A nanobody against a helix-turn-helix regulator from Bacillota

Our starting design is a nanobody that sits against the helices of a helix-turn-helix transcriptional regulator from Bacillota. No binding was measured; the structures and outcomes are all computed.

The target, possibly one domain of the protein: MALSDEIILIRKKGYCTQVEFAERIGVSFSTVNRWETGKMSPNVSTMKRLKAYCDALNIEFGNVEKAWLERESNPDENKENKK

The starting nanobody: QVQLQESGGGLVQAGGSLRLSCAASGNISRIIWTGWYRQAPGKERELVASILSDGDTDYADSVKGRFTISRDNAKNTVYLQMNSLKPEDTAVYYCAALAAVPRGRGSSGFVPYLYWGQGTQVTVSS

Computed backbone of the complex, before any changes:
Amino acid sequence: MALSDEIILIRKKGYCTQVEFAERIGVSFSTVNRWETGKMSPNVSTMKRLKAYCDALNIEFGNVEKAWLERESNPDENKENKK
Amino acid sequence: QVQLQESGGGLVQAGGSLRLSCAASGNISRIIWTGWYRQAPGKERELVASILSDGDTDYADSVKGRFTISRDNAKNTVYLQMNSLKPEDTAVYYCAALAAVPRGRGSSGFVPYLYWGQGTQVTVSS
């Protein structure tokens, strides 16, 4: 699945809104929206917090990590550290 | 039931230093990560430093090289050492901790819950 789809799945497995998810991961609501619409990728530090979140809640992280690595190999894609 | 108590804020001259403390009490065994946020007047709250349960740290670009987050597990306290302070660092600083909290009676599993301190003012004068 695409990175955006994997991020949406993680949020839904946590039973939370985009606003709640943003707070839990330490980013803005607009950042989560851009992730989920495919306009931005999380940066490394955000991926570390997301992994810790997933591990603590027993949410599988491997698929989102794989999708994130594939997205990073495409230099035309948006990135979270773009501000 | 996690309580976070910040201390160490105050007024300091530009170029000076402060150390903020965030003492955690209550059911702290399942903290996922702790962070320091700040909010200046008229600006959005931003995460400036974080420390994961495994000790891994990260910083906002605006504070890298000047701020250091650390943890004393024996005291259940997270620190933010702020050096080379600038007027732009003036803000209310908040400690926050994300924890995995038991879902409830008769239920197994956890839900994430974000706990906040009350905030401490840091003012950097020129």

Numbering runs sequentially along each chain, not by an antibody scheme. In CDR1, W33 hydrogen-bonds to the backbone of target R24, and I32 rests on target A52 and A56. CDR2 meets target S45, K48 and R49, while CDR3 covers target E23, R24, Y53 and L57. Every mutation is in the nanobody and is made on the working design, our best so far.

Candidate 1. We begin with I32->F, L52->V and Y113->T, which push predicted binding downward. I32 was against target A52 and A56, L52 against target K48 and R49, and Y113 had no stable contact. The model cannot place this candidate reliably, so we cannot yet assign blame.

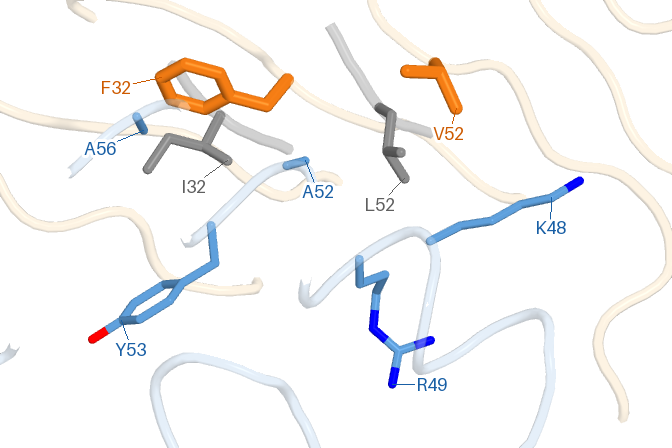
I32->F and L52->V by target K48, R49, A52, Y53 and A56, with old side chains gray, new ones orange and target residues blue. Here and below, any dashes link polar atoms that lie close in one sampled model; the text counts only contacts that most of the models share.

Candidate 2. With L52->F and R103->I, predicted binding worsens sharply. A bulky ring replaces the leucine beside target K48 and R49, and CDR3 loses an arginine that only grazed target Y15. Crowding is possible, but no dependable pose emerges to show it.

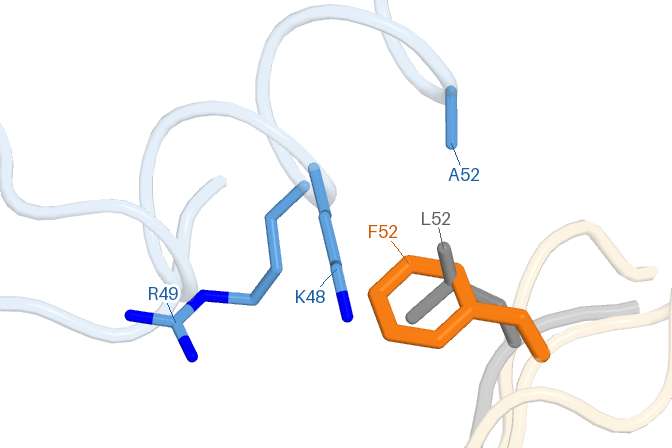
L52->F beside target K48, R49 and A52.

Candidate 3. Pair L52->F with D56->A, and modelled target engagement falls. Alanine cannot make the salt bridge that D56 formed with target K48. That may contribute, though the pose is uncertain and the phenylalanine is also present.

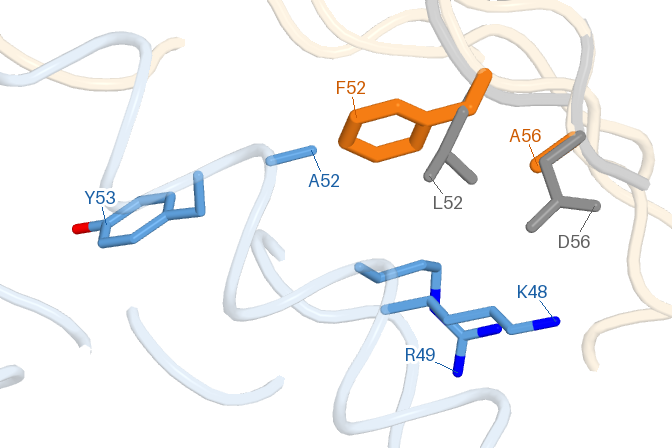
L52->F and D56->A, overlaid on the earlier pose, near target K48, R49, A52 and Y53.

Candidate 4. Together, I32->D, W33->Q and P112->W drive predicted binding far down. We put a charge against two target alanines, remove the indole lying on target I25, G26 and R49, and enlarge the residue touching target R24, Y53 and L57. Any of these could matter, and the model finds no convincing fit.

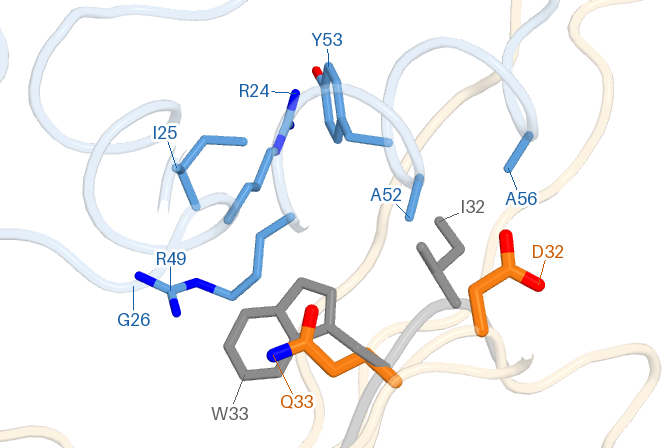
W33->Q and I32->D, overlaid on the earlier pose, near target R24, I25, G26, R49, A52, Y53 and A56.

Candidate 5. With L52->V and Y113->T, predicted binding improves, giving us a new working design. Valine keeps target R49 and trades target K48 for A52, so a shorter side chain may fit well here. T113 still has no stable contact, and we cannot divide the credit. This is candidate 1 without I32->F, which implicates that mutation in the earlier drop.

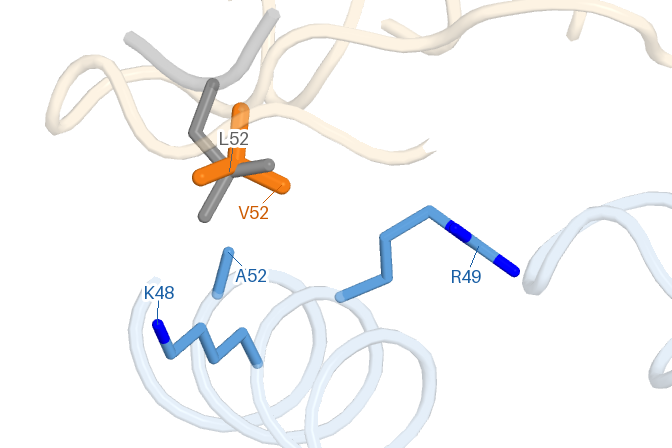
L52->V among target K48, R49 and A52.

Candidate 6. For P112->S alone, computed engagement is reduced. Proline touched target R24, Y53 and L57. Serine keeps L57 and hydrogen-bonds to R24, but leaves Y53 to the nanobody's I32 and L98. In this setting, the polar gain apparently does not make up for the ring's packing or rigidity.

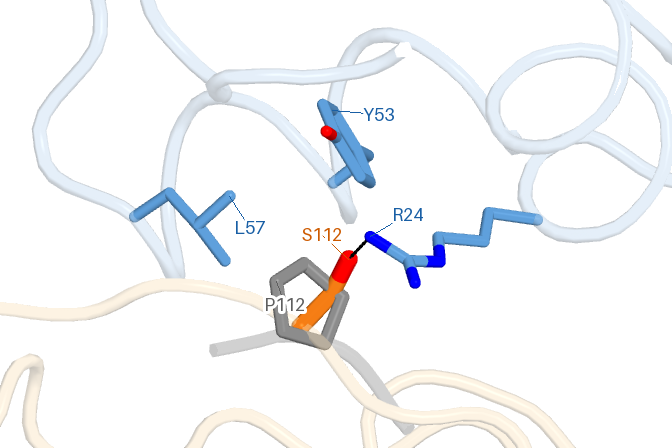
P112->S with target R24, Y53 and L57.

Candidate 7. L114->M moves predicted binding upward, and we keep it. Both side chains lie against target E23 from CDR3. Flexible methionine may settle more comfortably there, but the contacts themselves do not explain the gain.

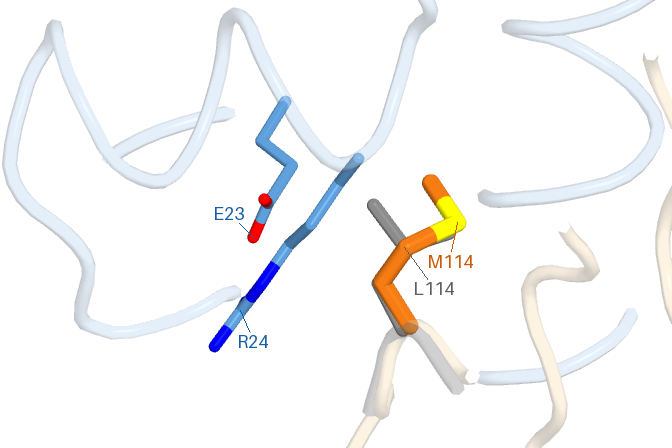
L114->M beside target E23 and R24.

Candidate 8. With I32->F, S107->G and P112->S, expected binding worsens greatly. I32 and P112 both touched target Y53, while S107 had no lasting contact. Disturbing both neighbors of that tyrosine may be costly, but the pose is too uncertain to tell.

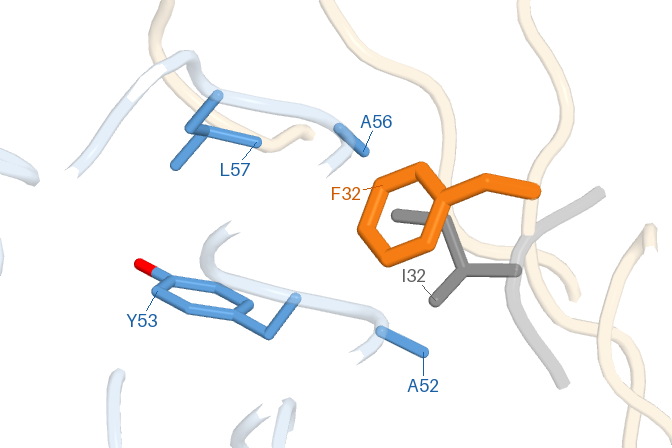
I32->F near target A52, Y53, A56 and L57.

Candidate 9. Under R30->Y and A100->W, modelled engagement falls steeply. In CDR1, R30 hydrogen-bonded to the backbone of target A56, which tyrosine only brushes. In CDR3, tryptophan packs on that same alanine. Despite new contacts elsewhere, framework L47 leaves target G26 and the nanobody's S50 loses its hydrogen bond to target R49. The added bulk may unsettle the wider interface.

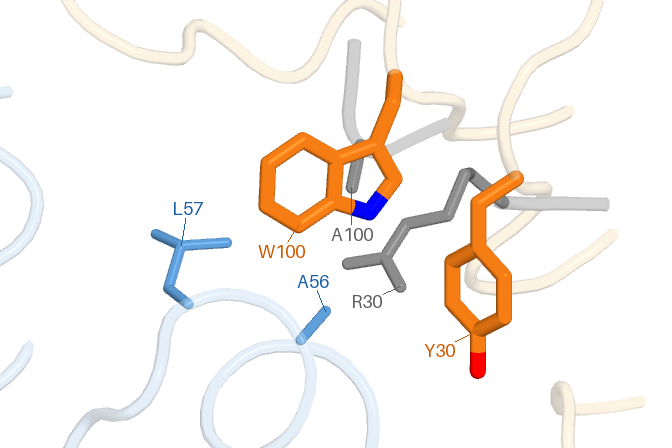
A100->W and R30->Y beside target A56 and L57.

Candidate 10. S50->Y, D56->W and L98->I send predicted binding far downward. Large aromatics replace the CDR2 polar partners of target R49 and K48, and the side chain on target R24 changes shape. Losing those polar interactions is a plausible cause, though we have no trustworthy pose.

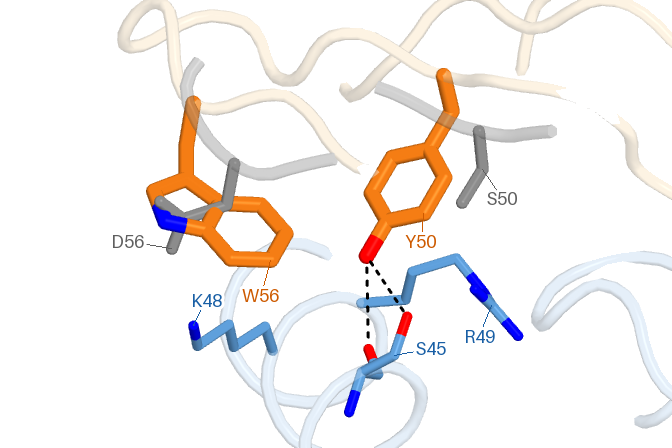
S50->Y and D56->W near target S45, K48 and R49.

Candidate 11. With I32->F by itself, predicted binding worsens. The ring keeps target A52 and A56 but loses Y53, and the nanobody shifts. Some new packing appears, yet R30 and W33 lose their hydrogen bonds to the target backbone, and W33 leaves target I25. This version of the interface seems to accommodate the ring only by moving.

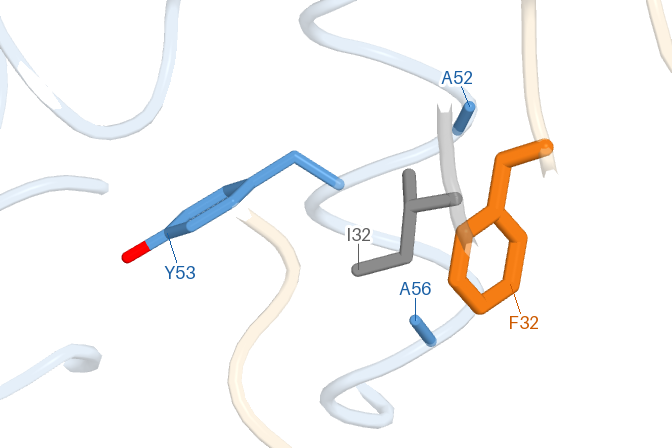
I32->F against target A52, Y53 and A56.

Candidate 12. With L98->P and P112->S, computed engagement rises, and both go forward. P98 stays on target R24, and S112 hydrogen-bonds to it while giving up target Y53 and L57. The nanobody's A100 now packs on target A56 and L57, D56 takes over target S45 from D58, and W33 leaves target R49. Serine alone hurt earlier, so its value seems to depend on context, perhaps on how P98 shapes CDR3.

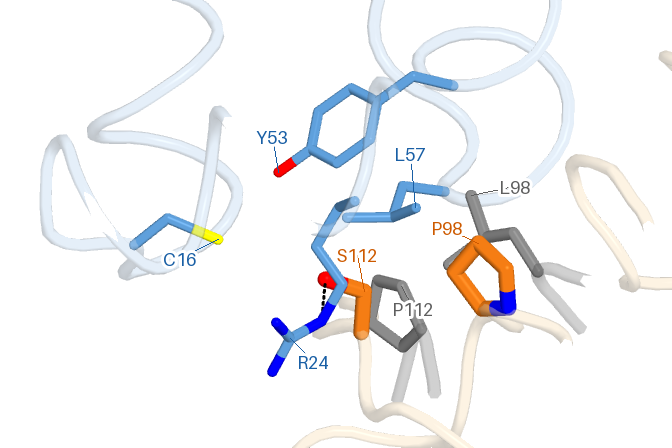
P112->S and L98->P near target C16, R24, Y53 and L57.

Candidate 13. I32->F, F110->Y and S112->P leave predicted binding about where it was, so the working design stands. This time F32 retains target A52, Y53 and A56. Y110 keeps target L57 but loses N58, while P112 spreads across target G14, C16, R24, Y53 and L57. Broader packing brings no net gain, and the mutations may offset one another.

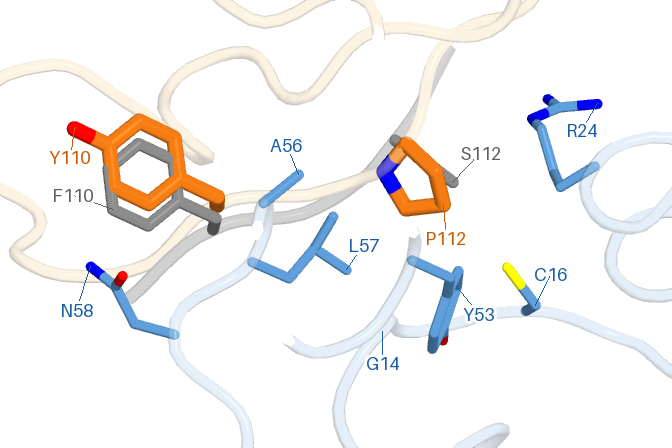
S112->P and F110->Y among target G14, C16, R24, Y53, A56, L57 and N58.

Candidate 14. With A100->Q, expected binding worsens markedly, and the model no longer settles on a pose. Alanine sat against target A56 and L57. Taken with the earlier tryptophan, this suggests that the spot has little room for a larger side chain.

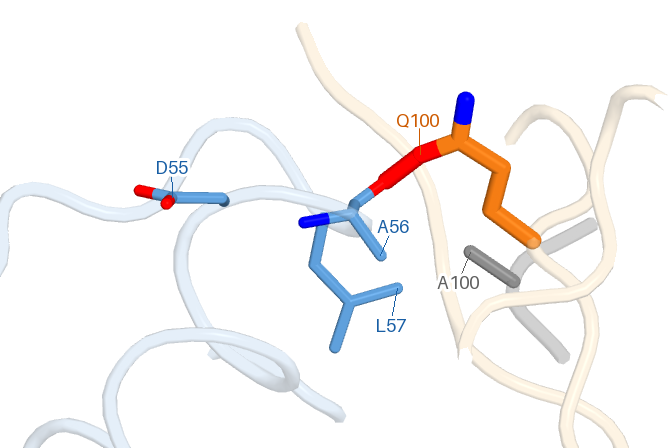
A100->Q near target D55, A56 and L57.

Candidate 15. For R30->Q, S53->G and F110->W, modelled engagement improves, and we adopt all three. Q30 gives up arginine's hydrogen bonds to target A56 and N58, G53 loses a faint touch on target A52, and W110 keeps target L57 but not N58. Elsewhere, contacts reshuffle, with W33 regaining target R49 and V52 reaching target K48. The contacts offer no clear explanation, and no single mutation earns the credit.

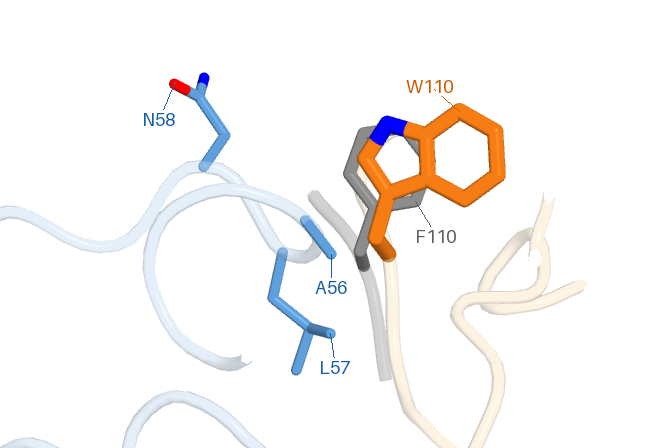
F110->W beside target A56, L57 and N58.

Candidate 16. W33->Y and A100->K push predicted binding down a long way, leaving no reliable pose. Tyrosine may not reproduce tryptophan's hydrogen bond and broad coverage of target R24, I25, G26 and R49. Lysine also puts a long, charged chain against target A56, where glutamine alone was already damaging.

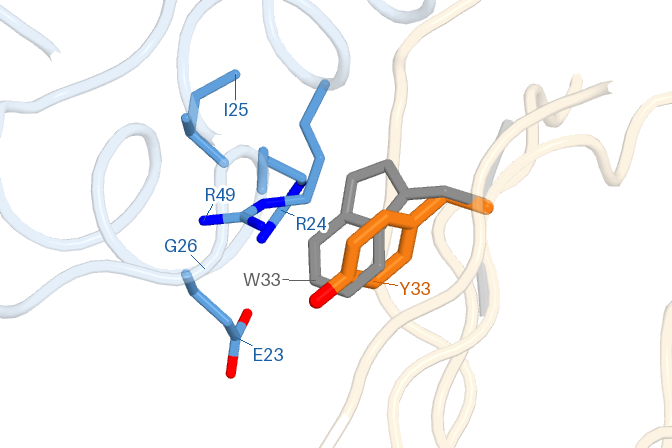
W33->Y, overlaid on the earlier pose, near target E23, R24, I25, G26 and R49.

Our best design overall is candidate 15, with a confidently modelled interface and predicted binding far better than at the start. It carries R30->Q, L52->V, S53->G, L98->P, F110->W, S112 in place of proline, Y113->T and L114->M.

Its sequence: QVQLQESGGGLVQAGGSLRLSCAASGNISQIIWTGWYRQAPGKERELVASIVGDGDTDYADSVKGRFTISRDNAKNTVYLQMNSLKPEDTAVYYCAAPAAVPRGRGSSGWVSTMYWGQGTQVTVSS

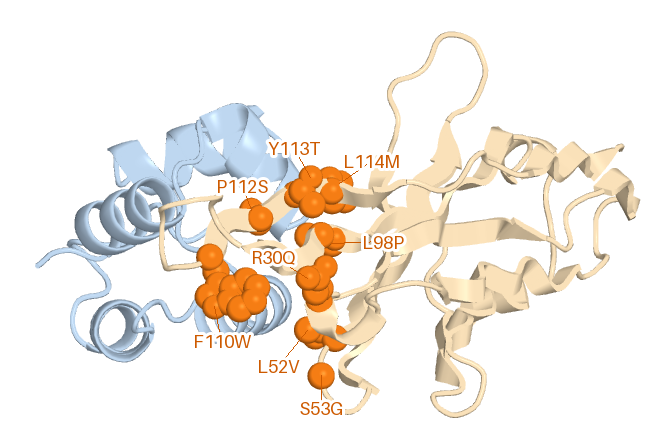
The final complex, with the target pale blue, the nanobody pale orange and side chains that differ from the start as orange spheres.

So what does this target want? The predictions favor compact, nonpolar nanobody residues along the helix carrying target A52, Y53 and A56: isoleucine at 32, valine at 52 and alanine at 100. Around target R24, they favor W33 bonding to the backbone and the pairing of P98 with S112, with M114 on neighboring E23. An aromatic at 110 covers target L57.

The best model also keeps polar partners for the target's basic patch, with D56 on target K48, and S50 and D58 on target R49. These and W33 look worth preserving, though none was mutated alone.

The predictions argue most clearly against enlarging position 100. Aromatics at 50, 52 and 56 appear only in losing combinations, and phenylalanine at 32 never comes with a gain. Finally, they favor judging position 112 together with the rest of CDR3, because an extra hydrogen bond there does not by itself improve the design.